Biochemist: The target is the bacterial type 1 fimbriae regulatory protein FimE: MRDYLFPDEIERLIATVKKSPRHGIRNNLMILLTYRHGLRISELVDLRLSDIDLQSGRINCRRLKGSLQNIHPLEGDELRLIKRWLRIRSNPSSEYLFISERGTPITRQAAWRIFKEAGEKAKLEINVRPHMLKHSCGYYLADKGCDTRLIQEYLGHKNIQNTVRYTQTNAKRFEGLWR

The starting minibinder is: MSAKDLSDADVLAVVKKYAARLNLSESTQLDLVDALKAFPSSRDAVRDFFTDHLGEEGFERNKAFIFRLADELEAR

Here is the predicted structure of the unmutated complex.
Amino acid sequence: MRDYLFPDEIERLIATVKKSPRHGIRNNLMILLTYRHGLRISELVDLRLSDIDLQSGRINCRRLKGSLQNIHPLEGDELRLIKRWLRIRSNPSSEYLFISERGTPITRQAAWRIFKEAGEKAKLEINVRPHMLKHSCGYYLADKGCDTRLIQEYLGHKNIQNTVRYTQTNAKRFEGLWR
Amino acid sequence: MSAKDLSDADVLAVVKKYAARLNLSESTQLDLVDALKAFPSSRDAVRDFFTDHLGEEGFERNKAFIFRLADELEAR
Repeated sequence: MRDYLFPDEIERLIATVKKSPRHGIRNNLMILLTYRHGLRISELVDLRLSDIDLQSGRINCRRLKGSLQNIHPLEGDELRLIKRWLRIRSNPSSEYLFISERGTPITRQAAWRIFKEAGEKAKLEINVRPHMLKHSCGYYLADKGCDTRLIQEYLGHKNIQNTVRYTQTNAKRFEGLWR
Repeated sequence: MSAKDLSDADVLAVVKKYAARLNLSESTQLDLVDALKAFPSSRDAVRDFFTDHLGEEGFERNKAFIFRLADELEAR
């Protein structure tokens, strides 16, 4: 079975969670950041306010111990959604970005359930798991023609073999070699 | 003791013991750590993860080995 989502499936997930009456903004942001920054579920739930620089439009993707610092730009839609979330969240003093209705940090179990339920409500034919969104980032970048080394750096992979999966079947990387 | 009571490093150390036979990349090993810490039961986590990763038949062929991974985590 496929272990990533196509861009239109990501759009369907986001459209579905936006309609949630209680957590649409938070869940939209969780999906969007996971996808665009290739986050593992542990990295997503551990994001701190100090990892977000709204003035410069940057996010520090804290990867596993020993990884290079991994700072990505944030696009305008991400910045607007982060600002909306910060205005409404239940515990403004929390150092964590994502918190529950009770004001505590979102657990890995809760985030896993949120992504799974979003896929079910969107009627996707594939059972959505958080790691699929991370892989979707890698495959999207490969389809856009990013080389394996750039994708490795973006995703914070220490071993390039973890990145090769996204590029090795993409014939587009060979286009233009003789021009 | 469940996987969620262990550090990520301790869970990963156990996962690495099983990784070669299951042909798990380092990235997949980290995804498995996340799954193990997202479920209340390590057996449920590996069933969910490896049914998706290997398919239903692949999970069934490797079931005893995969469940040893889960049981080792619970024994810690």

Structural biologist: All structures and binding outcomes here are computed predictions, not measurements.

Biochemist: How does the binder with p.Asp34Tyr compare with the starting design?

Structural biologist: It is predicted to bind more weakly. Asp34, on binder helix 2, touches FimE's Ile41, hydrogen-bonds to Ser42 and forms a salt bridge with Arg108. Tyrosine yields no reliable placement, perhaps because a bulky, neutral ring cannot replace that small acid.

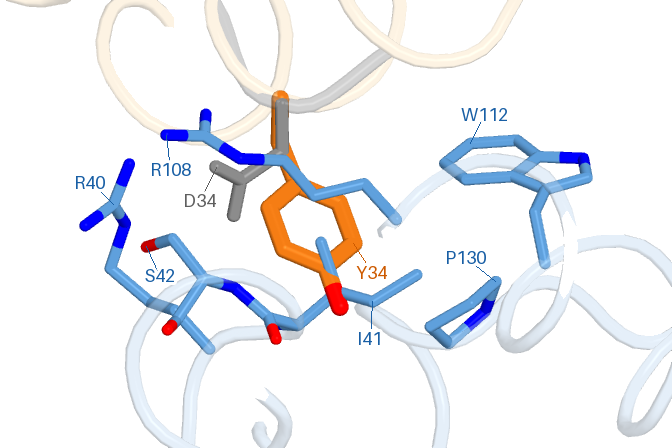
Here p.Asp34Tyr is overlaid on the earlier pose, with the old side chain gray, the new orange, and target residues including Ile41, Ser42 and Arg108 blue. Each close-up shows one of several predicted models, with close polar atoms joined by dashes; the text goes by what most predictions agree on, which may be fewer bonds.

Biochemist: Is p.Asp31Ala better, worse or the same?

Structural biologist: Worse, by prediction. Asp31, also on helix 2, rests against FimE's His131, pairs with Lys134 and hydrogen-bonds to His135. Alanine's methyl group can make neither polar interaction, and the candidate's position becomes uncertain.

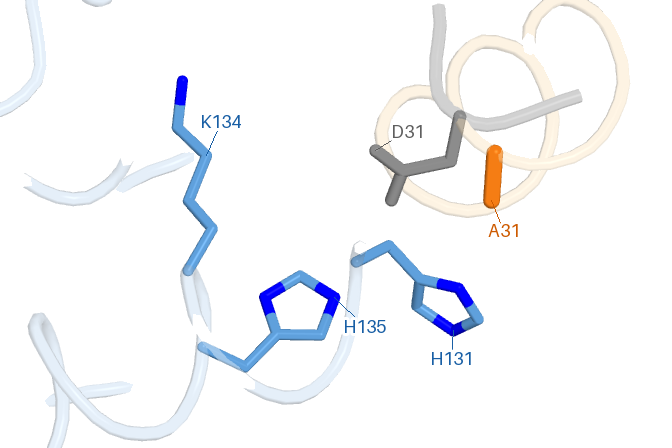
The p.Asp31Ala site appears with target His131, Lys134 and His135.

Biochemist: What does p.Asp34Asn/p.Ala38Gly do to binding strength?

Structural biologist: Predicted strength decreases, with no convincing complex. Asparagine removes the charge facing FimE's Arg108, while glycine removes a methyl lying against Arg108 and Trp112 and may loosen helix 2. Either could be responsible.

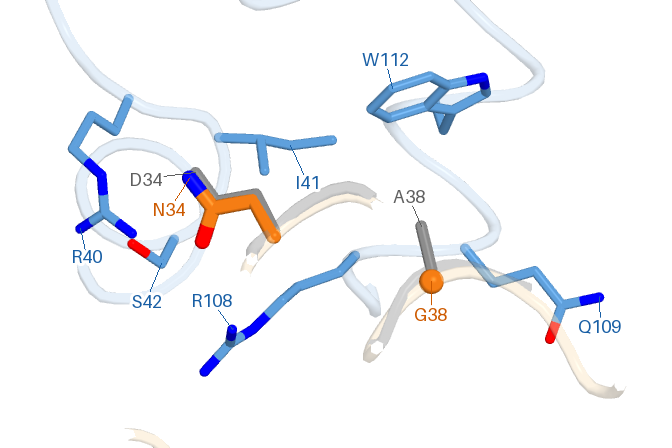
Overlaid on the earlier pose, p.Asp34Asn/p.Ala38Gly is shown with target Ser42, Arg108 and Trp112.

Biochemist: What would you expect from p.Lys37Glu/p.Asp48Lys?

Structural biologist: Probably weaker binding. Lys37 on helix 2 lies against FimE's similarly charged Arg108, so an acid looks reasonable there. But reversing Asp48 on helix 3 forfeits a salt bridge to target Arg129, which may outweigh any benefit. No dependable pose emerges.

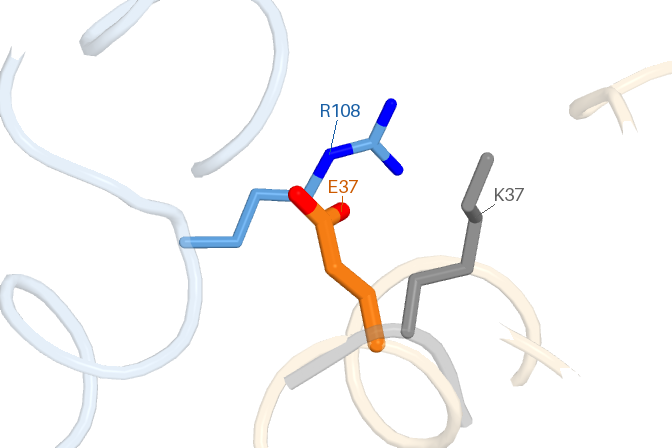
The p.Lys37Glu substitution is overlaid on the earlier pose beside target Arg108.

Biochemist: How does p.Leu30Asp stack up?

Structural biologist: Ahead in the predictions, so it becomes the working design. On helix 2, leucine simply leans on FimE's Arg40. Aspartate keeps that contact and adds a salt bridge and a backbone hydrogen bond, apparently outweighing the loss of binder Asp34's hydrogen bond to target Ser42.

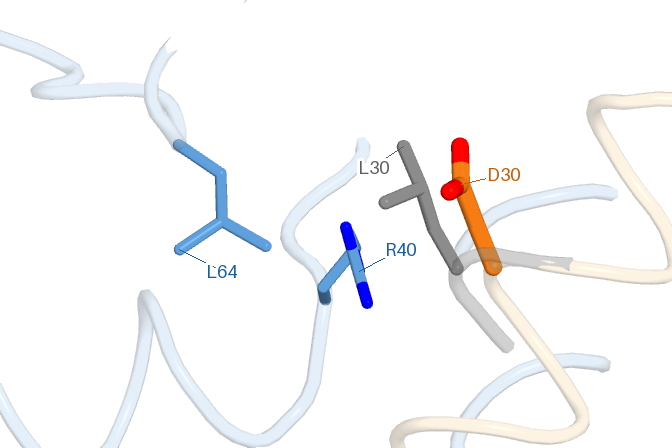
The p.Leu30Asp site appears with target Arg40 and Leu64.

Biochemist: Does binding rise after p.Asp8Pro?

Structural biologist: No, predicted binding falls sharply. Asp8 on helix 1 forms a salt bridge with FimE's Arg108. Proline removes the charge and may distort the helix, and the binder cannot be placed reliably.

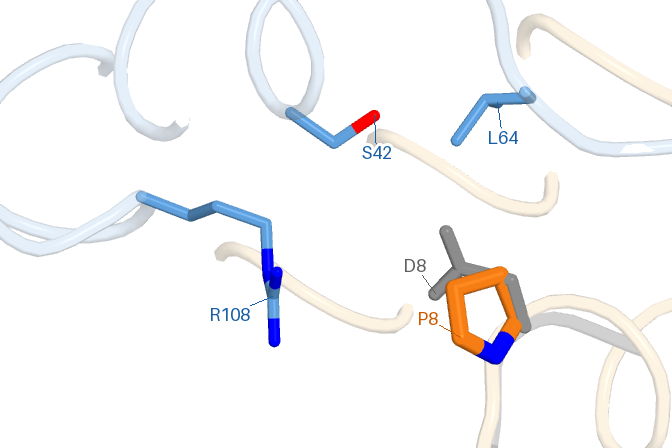
Target Ser42, Leu64 and Arg108 are drawn with p.Asp8Pro.

Biochemist: How does p.Leu54Phe bind compared with the working design?

Structural biologist: About equally in the model, so leucine stays. Neither side chain at this helix 3 position consistently reaches FimE, although binder Ser27 stops packing against target Asn162.

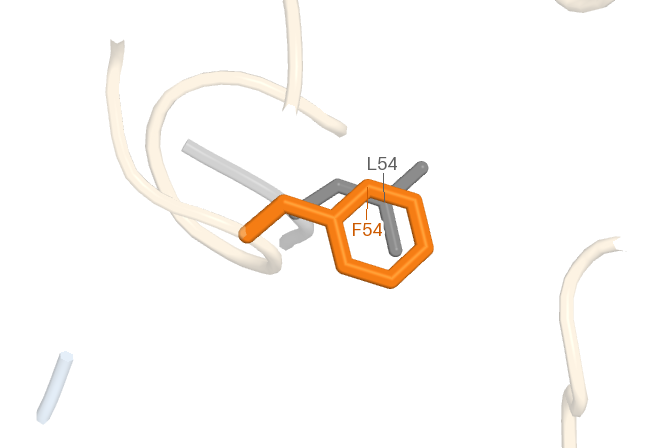
The p.Leu54Phe site has no target residue near enough to draw.

Biochemist: Is p.Glu26Asp/p.Asp34Glu better, worse or the same?

Structural biologist: Far worse, by prediction, with no trustworthy pose. On helix 2, Glu26 hydrogen-bonds to FimE's Asn159 and Asn162, while Asp34 now touches target Ile41 and pairs with Arg40. Both substitutions preserve charge, suggesting that side-chain length matters at one or both sites.

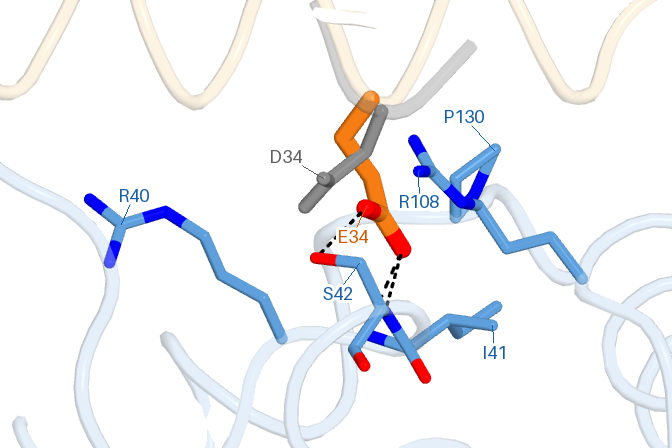
The p.Asp34Glu site appears with target Arg40, Ile41, Ser42 and Arg108.

Biochemist: What is the impact of p.Lys4Tyr/p.Glu26Asp?

Structural biologist: Computed binding strength decreases. In a binder loop, tyrosine settles against FimE's Gln109, which lysine only grazes. However, the shorter Asp26 scarcely reaches target Asn159 and Asn162, and binder Ser27 loses its backbone hydrogen bond to Asn162. Those losses plausibly dominate.

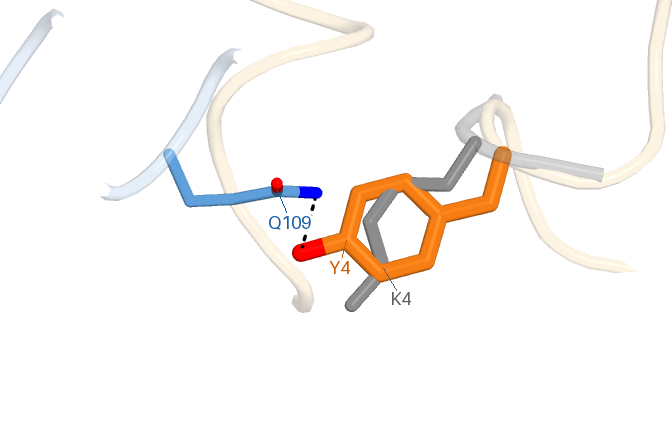
Target Gln109 is drawn beside p.Lys4Tyr.

Biochemist: What should p.Glu26Gln/p.Ala38Thr do to binding, if anything?

Structural biologist: Little change is expected, and the working design stays. The binder sits differently: Gln26 has no lasting contact, and Thr38 meets FimE's Ile41 instead of Arg108 and Trp112. The contacts don't explain the even result.

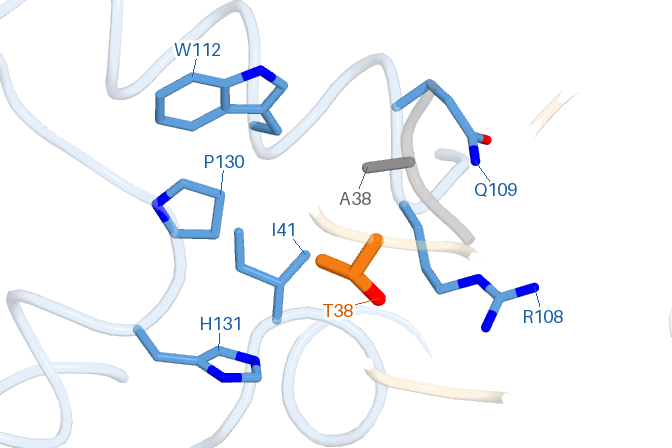
The p.Ala38Thr site appears with target Ile41, Arg108 and Trp112.

Biochemist: Where does p.Glu26Val stand against the working design?

Structural biologist: Behind it in predicted binding. Valine's side chain cannot hydrogen-bond to FimE's Asn159 or Asn162 and merely brushes the latter. New packing between binder Asp31 and target His135 apparently doesn't compensate.

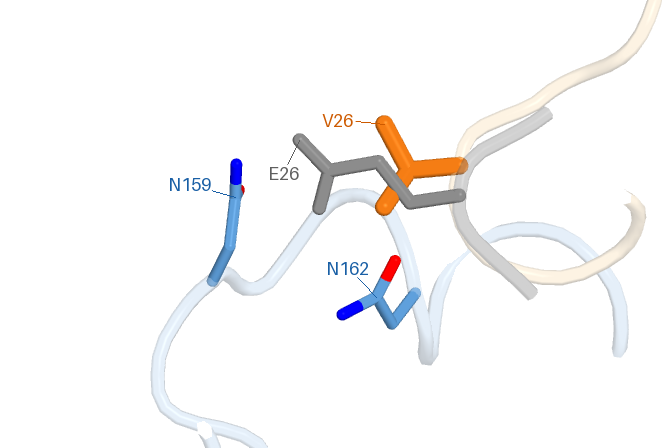
Target Asn159 and Asn162 are drawn with p.Glu26Val.

Biochemist: Does binding rise with p.Lys4Tyr/p.Asp34Ser?

Structural biologist: No, it is predicted to fall steeply, leaving no credible pose. Binder Lys4 only skims FimE's Gln109, so losing Asp34's salt bridge to target Arg40 seems the likelier cause, though this candidate doesn't isolate it.

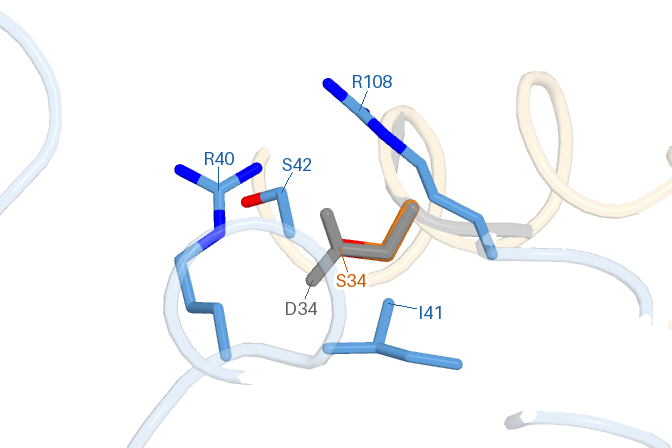
Overlaid on the earlier pose, p.Asp34Ser is shown with target Arg40, Ile41, Ser42 and Arg108.

Biochemist: How does the p.Ser27Asp/p.Phe39Leu candidate compare?

Structural biologist: It is predicted to bind much more tightly, and both substitutions carry forward. Ser27 on helix 2 hydrogen-bonds to FimE's Asn162 and Arg165. Aspartate still touches Asn162, but forms salt bridges with target Arg40 and Lys134, plus a backbone hydrogen bond to Arg40. In the binder loop, Leu39 keeps phenylalanine's contact with target Trp112. Nearby, binder Asp31 replaces Asp34 as a partner for Arg40. The added charge is a tempting explanation, but leucine may contribute.

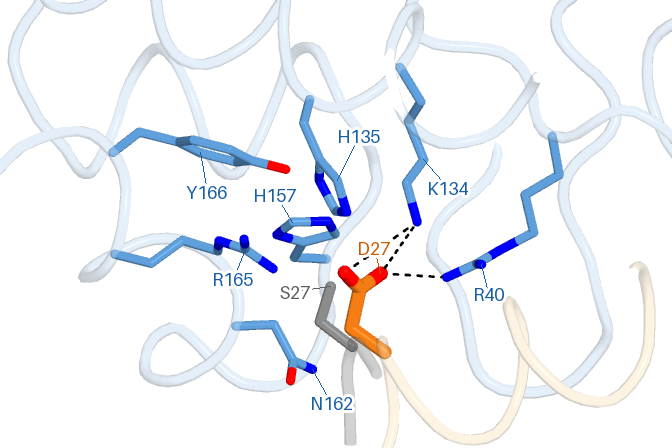
The p.Ser27Asp site appears with target Arg40, Lys134, Asn162 and Arg165.

Biochemist: Is p.Asp34Lys/p.Leu39Lys better, worse or the same?

Structural biologist: Far worse in the model, with no settled placement. Binder Asp34 now hydrogen-bonds to FimE's Ser42 and the Ile41 backbone, and pairs with Arg108, which would probably repel lysine. The other lysine replaces a hydrophobic partner for target Trp112.

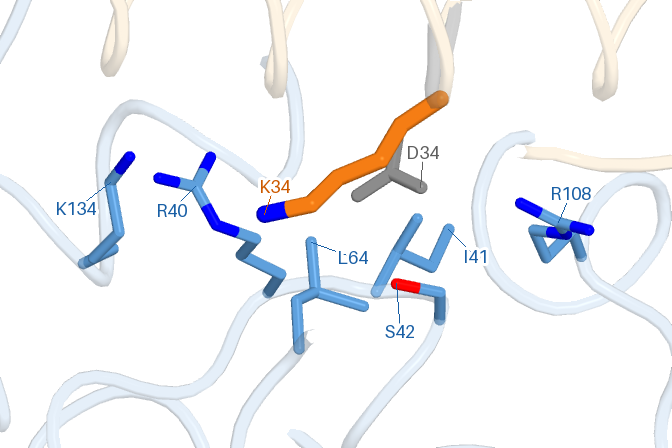
The p.Asp34Lys substitution is overlaid on the earlier pose near target Ile41, Ser42 and Arg108.

Biochemist: How does p.Asp48Met affect binding strength?

Structural biologist: Predicted strength increases, and the substitution is kept. Methionine gives up the salt bridge to FimE's Arg129 but nestles against both Arg129 and Trp112, suggesting that nonpolar packing is worth more here. Meanwhile, binder Asp27 trades target Arg40 for Arg165, and binder Asp34 pairs with Arg40 again.

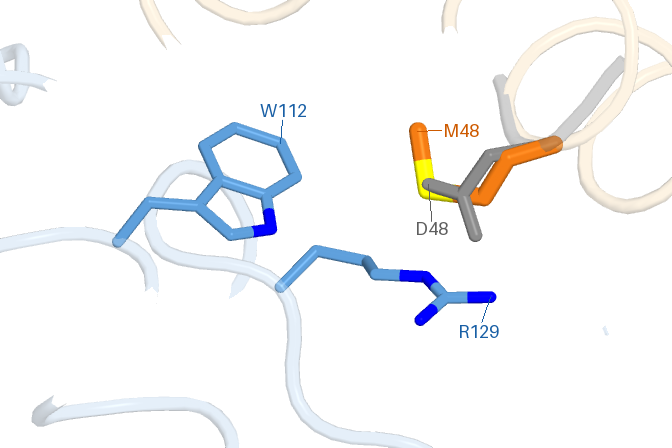
Target Trp112 and Arg129 are drawn with p.Asp48Met.

Biochemist: Which design is best overall?

Structural biologist: The one carrying p.Ser27Asp/p.Leu30Asp/p.Phe39Leu/p.Asp48Met, with a confidently modelled interface and far better predicted binding than the start: MSAKDLSDADVLAVVKKYAARLNLSEDTQDDLVDALKALPSSRDAVRMFFTDHLGEEGFERNKAFIFRLADELEAR

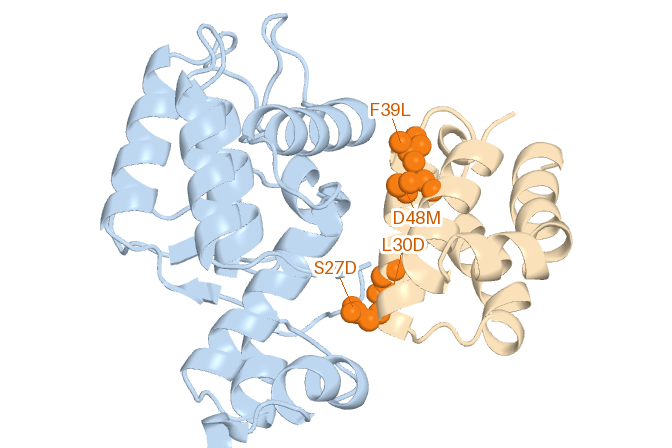
The final complex shows FimE pale blue and the binder pale orange, with substituted side chains as orange spheres.

Biochemist: What does FimE want from a binder?

Structural biologist: The predictions favor an acidic helix 2 facing FimE's basic residues. Binder Asp27 pairs with target Lys134 and Arg165, Asp30 with Arg40 and Lys65, Asp31 with Lys134, and Asp34 with Arg40. From helix 1, Asp8 reaches target Arg108. They also favor nonpolar side chains around FimE's Trp112, supplied by binder Ala35, Ala38, Leu39 and Met48.

They disfavor proline at binder position 8, valine at 26 and alanine at 31, and both candidates that introduce lysine fall behind. Above all, they favor keeping Asp34: every candidate replacing it fares worse, although only tyrosine is tried alone.